# Side-chain choices in a minibinder against an archaeal HPt domain

A phenylalanine at the very end of the target chain was the most distinctive residue of this site: an aromatic ring on a loop, beside a surface built mostly from helices. The target was an HPt domain-containing protein from Archaea, and the binder was a helical minibinder of 92 residues. All structures and mutational effects described here came from computation, and none was measured in an experiment.

Target sequence: MSDEFLRMARQEIQSELENLNKIFLSCVNDEQLSNRSVEIARHMHKIKGLAPMMGQEKMGEIAKISDMVVKHISSHGILKGAQGIILDAVKRMSSLCNGQTDIQVDDFKKHVMSTWPDIFEF

Starting binder: GIYQLVAEVRRKIAALRPLVAELMPPSQEADFINRFLNETANGASAWEAFVDANIGRLTRRQEEKIIADLREMVEALDQLDDILQRIKRRNQ

The predicted pose of the binder on its target:
């Protein structure tokens, strides 16, 4: 019974990651990222919500930061370098979903926050 | 407003706790969900306390960020409810 929740939540996260991977097959620069930013943000937002419920805190942190960056792009336009950073985020989350436990999150968070500090200021 | 959203978060958590207890027997998986509910409740209460301590001193940008965070809490609770309701329907 309890593992039914995990199976359903994992299936949903896997579907969101598959959709993100498909987007990045054709999204190869910052302009193309910006054009699909709303769609990417929806996928990131869903992973952000589900991952903590499964004990996947690292994945949730990556999704949260990525969601903030992509939502900023939707409102303010192209961020130079964002395509590479968000693709890296998708790869890290996919690795975590596949069971890899040695994924560094703090380095990712520090890099993103130092690159665009204004996005994260309170 | 902010207080309305805090109340909504609390209301949704209160509704979810018995559903979790009904559908998820004691397990590591149930512990993940209950920790999520507790952390969400604590987060909403922390925002409420912060707003109370800073009445008249918050910028519009700060208020909007608090509202957005609380709305995201509501959305995450709705995601949890949706999955639990689907499990409940499959068990019938």

In the starting model, binder helices 2 and 3 surrounded that terminal F122 and lay across the target's nonpolar F5, M8 and M53. Helix 3 also passed the target's polar H45 and K48. Each mutant was made from the current lead, meaning the best binder design up to that point, and compared with it.

## W47F

W47, in binder helix 2, rested against target F122. With W47F, predicted binding came out far weaker than for the starting design. The smaller ring made no lasting target contact, and binder F50 and Q62 also lost touch with F122. The broad indole probably helped hold the target's tail among these side chains.

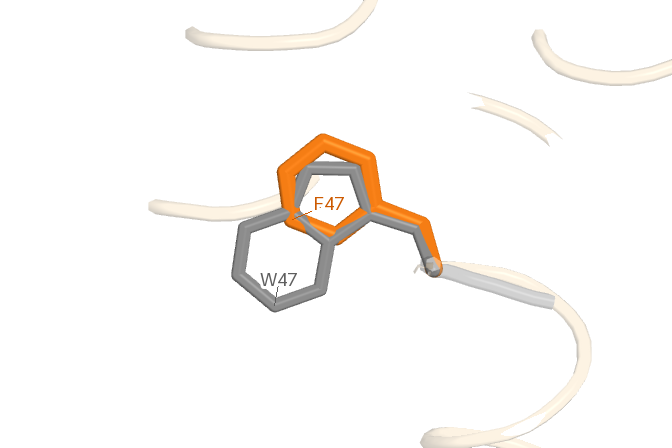
W47F with the old binder laid onto the new pose, the old side chain gray and the new one orange; target residues, blue in other close-ups, are too distant to be drawn. Throughout, dashed lines are the polar contacts of just the one model drawn; only those that persist from model to model count as bonds in the text.

## E72D

E72, in helix 3, touched target H45 and formed salt bridges with K48 and K71, close to the like-charged D67. In summary, E72D was a predicted improvement, and this mutant became the current lead. The aspartate gave up target K71 but kept the H45 contact and the K48 bridge, and now also packed against K48. A carboxylate on a shorter arm may have fitted that lysine more snugly.

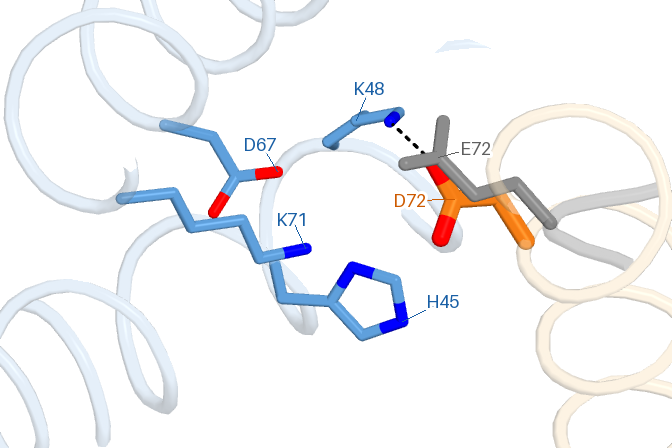
E72D with target H45, K48, D67 and K71.

## F50L

F50, in helix 2, also lay against target F122. The computed outcome of F50L for engagement of the target was essentially no change, so F50 stayed. Leucine still reached F122, suggesting that this contact did not require an aromatic ring.

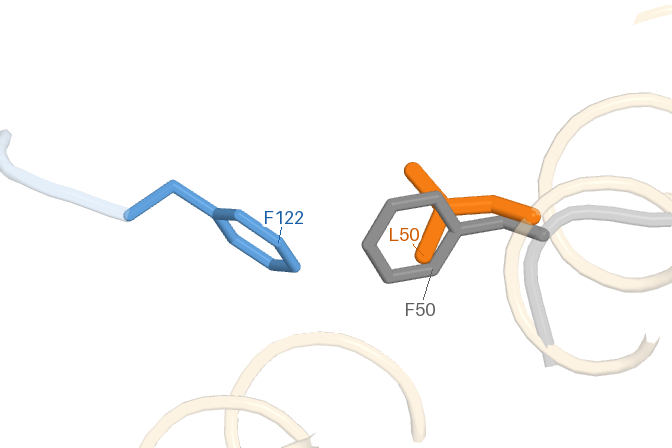
F50L beside target F122.

## L80W/I87V

In helix 3, L80 sat against target F5 and M53, and I87 against M1, E4, F5 and M8. With L80W/I87V, modelled binding came out far weaker than for the current lead.

W80 left target F5, lying on P52 and M53 and hydrogen-bonding to the G49 backbone. Binder V87 and I83 both lost target M8, while binder I33 and F36 lost target M53. An oversized ring may have disturbed the nonpolar packing, or valine may have left it underfilled; the pair did not separate these effects.

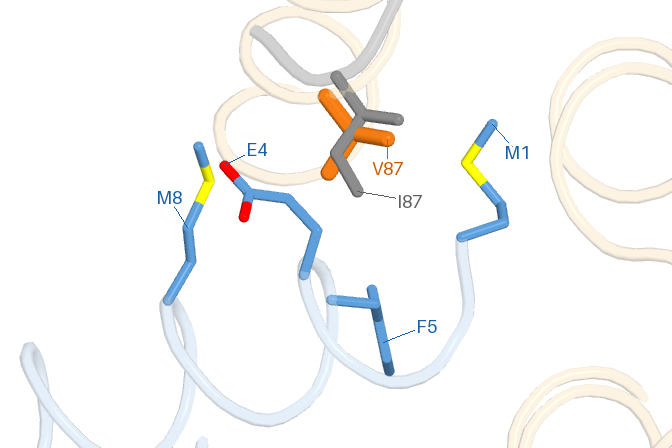
I87V with target M1, E4, F5 and M8.

## K65R

K65, in helix 3, touched target F122 and donated a hydrogen bond to the I119 backbone. K65R amounted to a neutral change in the prediction and was not kept. Arginine preserved both interactions and added a bond to the backbone of target E121. Such a bond competes with water, which may explain the lack of benefit.

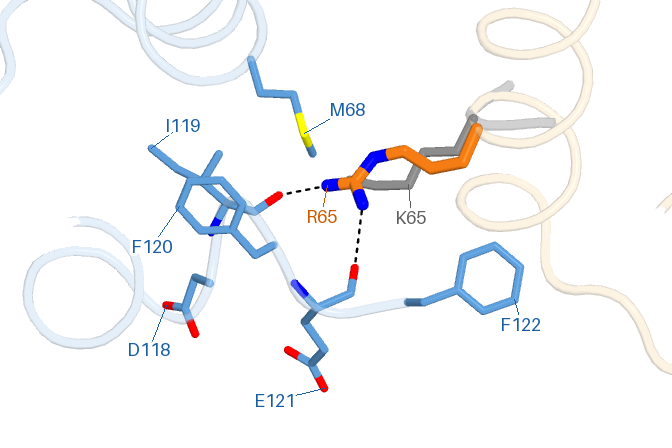
K65R with target M68 and the stretch from D118 to F122.

## M24I/F32D/Q79M

M24, in a binder loop, touched target S2 and F5, and F32, in helix 2, covered target M54 and G55. Q79, in helix 3, met target L50 and hydrogen-bonded to the K46 backbone. The predicted outcome for engagement was an improvement, and all three mutations were carried forward.

I24 only grazed target F5, D32 kept the old ring's partners, and M79 lay along target K46, G49 and L50. A flexible nonpolar chain plausibly suited that stretch of helix, but no mutation here was tested alone.

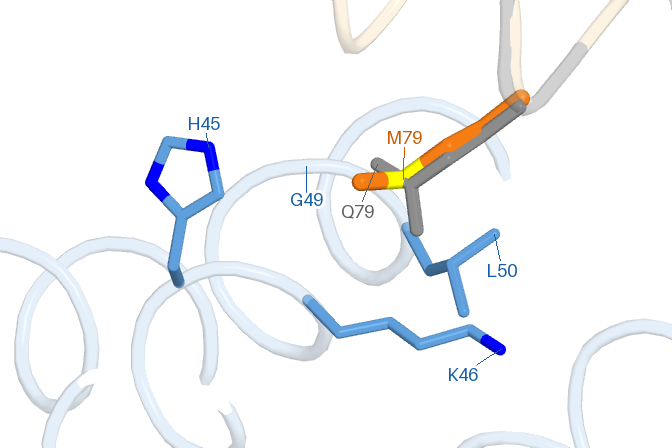
Q79M with target H45, K46, G49 and L50.

## I83L

I83, in helix 3, contacted target F5, M8 and A9. With I83L, expected binding came out about equal to the current lead, which was retained. Leucine kept target F5 and M8 but not A9, so similar nonpolar bulk seemed sufficient despite different branching.

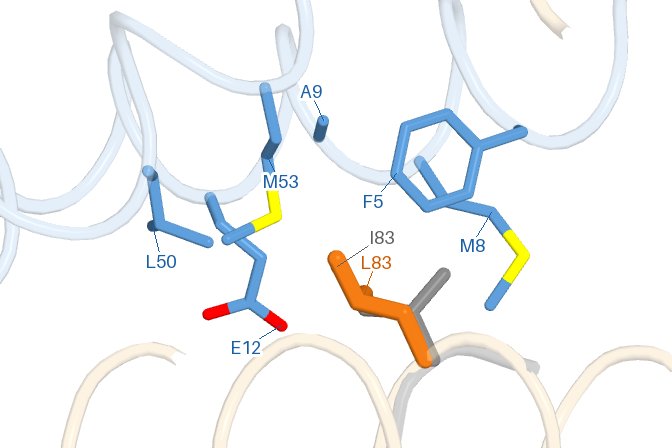
I83L among target F5, M8, A9, E12, L50 and M53.

## D32A/L80D

Binder D32 lay over target M54 and G55, and binder L80 against target F5 and M53. In summary, D32A/L80D was a large predicted setback. A32 merely brushed target M53, while D80 kept M53 but lost F5. Stripping water from a carboxylate in a nonpolar patch is costly, making L80D the likelier cause, although the contacts lost at position 32 may have contributed.

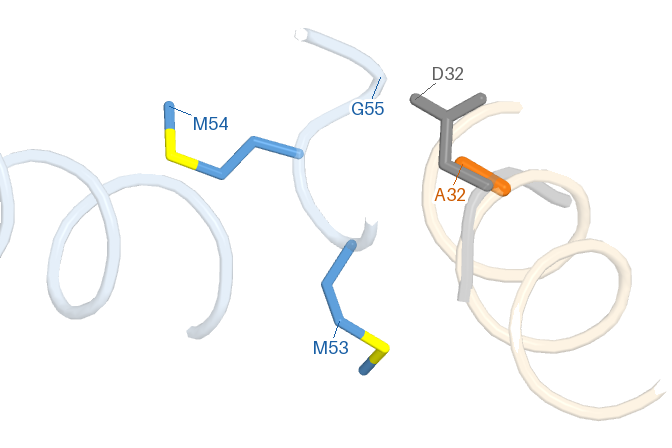
D32A with target M53, M54 and G55.

## I66L/I83M/N91H

Along helix 3, I66 touched target F122, I83 met target F5, M8 and A9, and N91 scarcely reached target E4. The modelled outcome was no appreciable change in engagement, and the lead stood. L66 and M83 kept their predecessors' partners, as conservative replacements often do. H91 gained contact with target M1 and a hydrogen bond to E4, without a net benefit to the mutant.

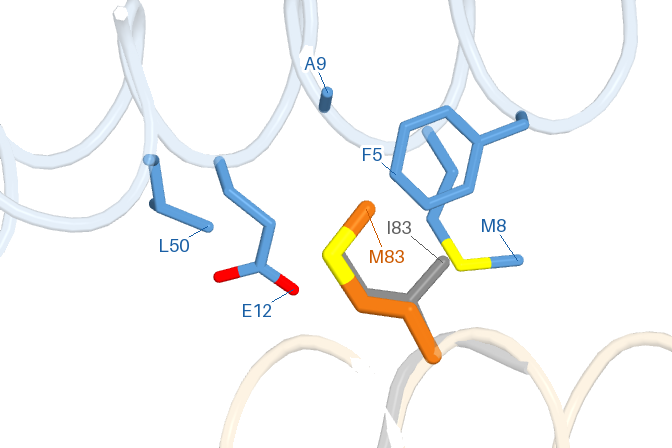
I83M with target F5, M8, A9, E12 and L50.

## I24E

The binder's loop residue I24 made only glancing contact with target F5. With I24E, predicted binding came out weaker than for the current lead. The glutamate just reached target S2, and binder E29 shifted its contacts from target F5 toward S2 and L6. Added negative charge may have been unwelcome near that E29 and the target's acidic N-terminal segment.

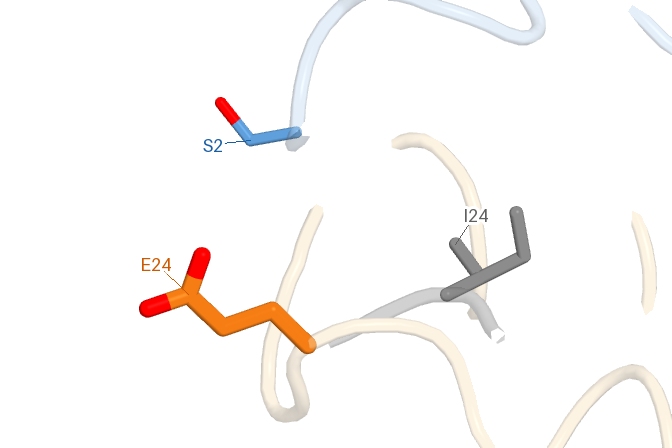
I24E near target S2, with the old binder laid onto the new pose.

## E29L/D72Q

E29, in helix 2, touched target F5 and the like-charged D3, and hydrogen-bonded to the backbone of F5 and L6. Binder D72 formed the salt bridge with target K48. E29L/D72Q was, by computation, a large setback.

L29 lay against target S2, F5 and L6, while Q72 touched target H45 and hydrogen-bonded to K48 and D67. Neutral hydrogen bonds may have been a poor substitute for the charge pair, though position 29 lost its backbone bonds at the same time.

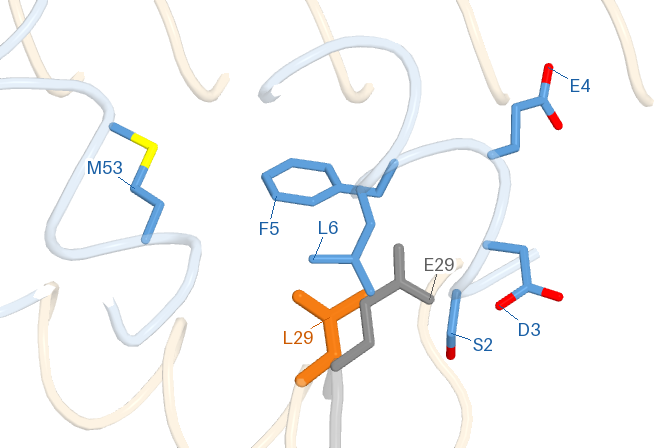
E29L with target S2 through L6 and M53.

## F50E/L84I

Binder F50 rested on target F122, while L84, in helix 3, lightly touched target F5. The predicted outcome for engagement was about the same as before, and neither mutation was kept. E50 and I84 only skimmed those respective partners. Both positions therefore seemed peripheral, with position 50 accepting even a charge.

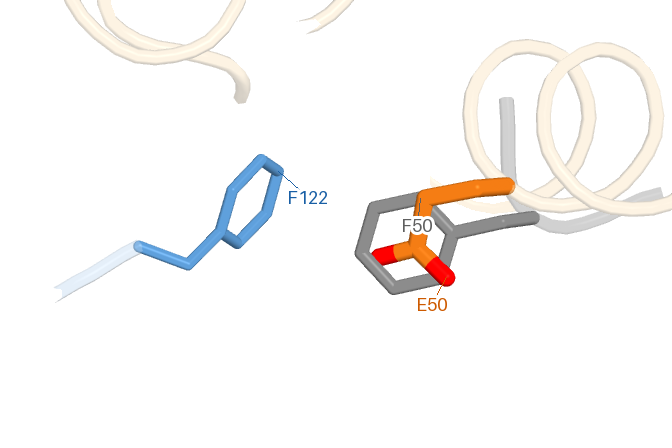
F50E beside target F122.

## G1M/V74I/I83L

The binder's N-terminal G1 and helix 3 residue V74 had no persistent target contacts, whereas I83 met target F5, M8 and A9. With all three mutations, computed binding came out level with the current lead, which stayed in place. The first two positions remained out of contact and L83 kept the isoleucine's partners, again suggesting that leucine was an adequate substitute.

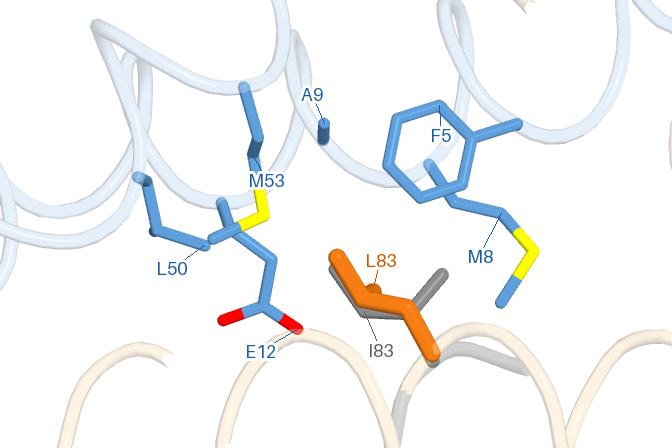
I83L in the triple mutant, with target F5, M8, A9, E12, L50 and M53.

## E29S/E75D

Binder E29 bonded to the backbone of target F5 and L6 but sat near the acidic D3. E75, in helix 3, touched and hydrogen-bonded to target H45. In summary, E29S/E75D was a predicted improvement, and both mutations entered the current lead.

S29 only brushed target L6, while D75 preserved both interactions with target H45. Relief of charge repulsion at position 29, or a less mobile acid at position 75, could explain the gain; neither was isolated.

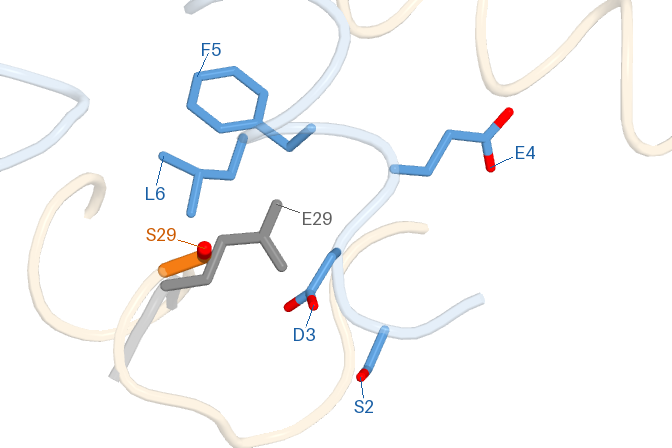
E29S with target S2, D3, E4, F5 and L6.

## S29D/I83A/N91M

Binder S29 and N91 had marginal contacts with target L6 and E4, respectively, and I83 lay on target F5, M8 and A9. The modelled outcome for engagement was a loss. D29 touched target S2, A83 retained only target F5, and M91 found no stable partner. Alanine probably left a gap in the packing, though restoring an acid at position 29 may also have hurt.

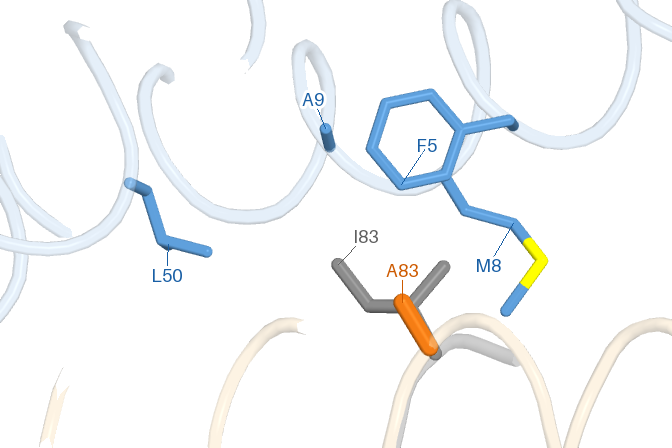
I83A with target F5, M8, A9 and L50.

## R61K/R86K

In helix 3, R61 hydrogen-bonded to the backbone of target D118 and E121, and R86 formed a salt bridge with target E12. With R61K/R86K, expected binding came out about equal to the current lead, so the arginines stayed. K86 kept the bridge and touched target M8. K61 lost its contacts, but binder K65 picked up the backbone of target E121, perhaps compensating.

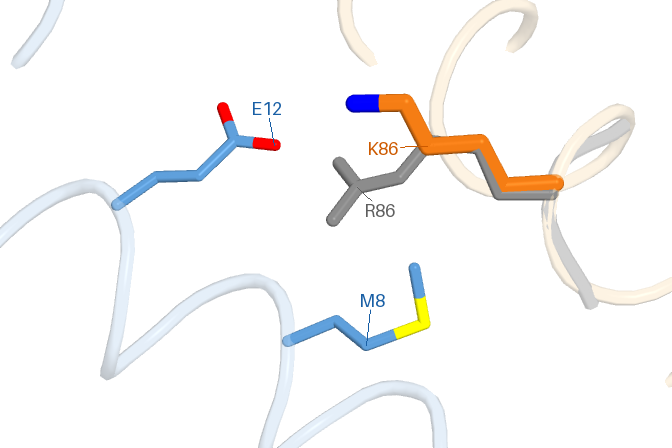
R86K with target M8 and E12.

## D32Y/K65Y/D72L

Binder D32 covered target M54 and G55, K65 engaged target F122 and the I119 backbone, and D72 paired with target K48. Taken together, these mutations were a large predicted setback.

The tyrosines kept the old packing partners, and L72 lay against target H45 and K48, but the backbone hydrogen bond and the salt bridge were gone. Packing apparently could not replace those polar interactions, although each mutation's share remained unknown.

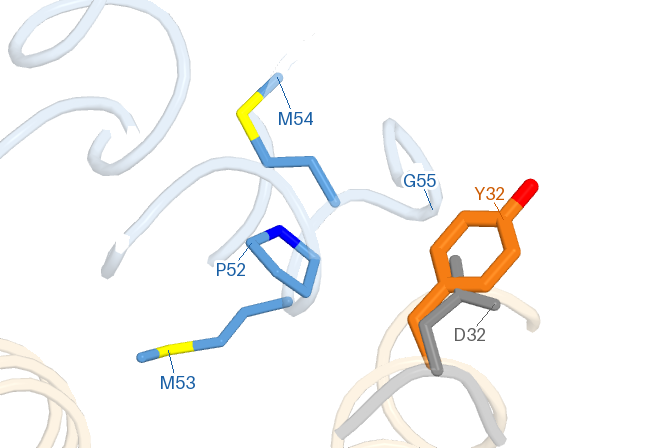
D32Y with target P52, M53, M54 and G55.

## I66F/D72E/I83V

Binder I66 touched target F122, D72 lay against and paired with target K48, and I83 met target F5, M8 and A9. The computed outcome for engagement was a large loss.

Binder F66, F50 and Q62 all lost target F122, and K65 lost its bond to target I119. E72 bridged target K48 and K71 without packing on K48, and V83 no longer reached target A9. The new ring may have displaced the target's tail, compounding the reversal of the favorable E72D.

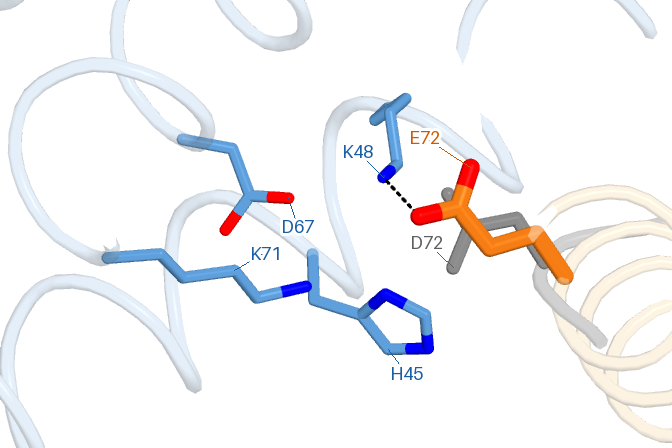
D72E with target H45, K48, D67 and K71.

## R61K

Binder R61, which bonded to the backbone of target D118 and E121, was here mutated alone. With R61K, predicted binding came out about equal to the current lead, and the mutation was not kept. Lysine again had no lasting contact, while binder K65 again gained a bond to target E121, suggesting that the arginine's bonds were replaceable.

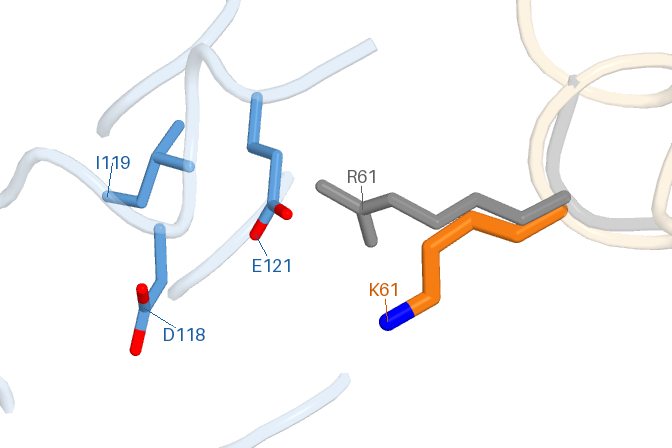
R61K with target D118, I119 and E121.

## The best design and what the target favored

The best design was the lead produced by E29S/E75D, carrying M24I/E29S/F32D/E72D/E75D/Q79M in all. It was predicted to bind far better than the start, and its interface was modelled with confidence.

Final binder: GIYQLVAEVRRKIAALRPLVAELIPPSQSADDINRFLNETANGASAWEAFVDANIGRLTRRQEEKIIADLRDMVDALDMLDDILQRIKRRNQ

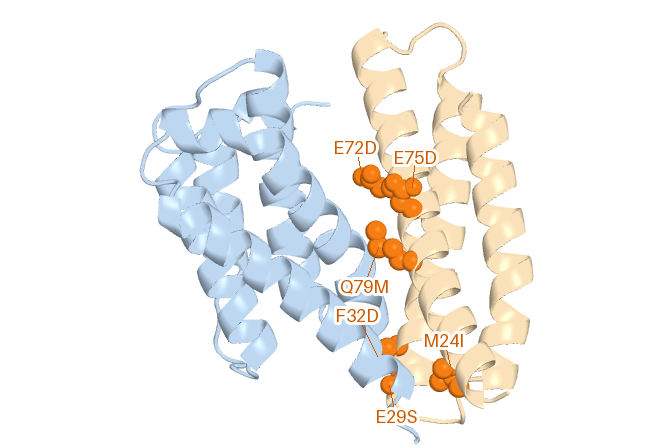
The final complex, with the target pale blue, the binder pale orange and side chains that differ from the start as orange spheres.

Around target F122, the predictions favored tryptophan at binder position 47, isoleucine or leucine at 66, and lysine or arginine at 65 to reach the nearby backbone. Positions 50 and 61 were more forgiving.

Over target F5, M8 and M53, they favored medium-sized nonpolar side chains on the binder: leucine at 80, isoleucine at 87, and isoleucine, leucine or methionine at 83. Opposite target K48, aspartate at 72 was the only improvement traced to a single mutation. Binder D75 beside target H45 and M79 beside target L50 were favored within combinations, as were binder I24, S29 and D32.

The predictions argued directly against phenylalanine at 47 and glutamate at 24. Less certainly, because the evidence came from combined mutations, they disfavored an uncharged residue at 72, tryptophan or aspartate at 80, an aromatic ring at 66, and smaller side chains at 83 or 87.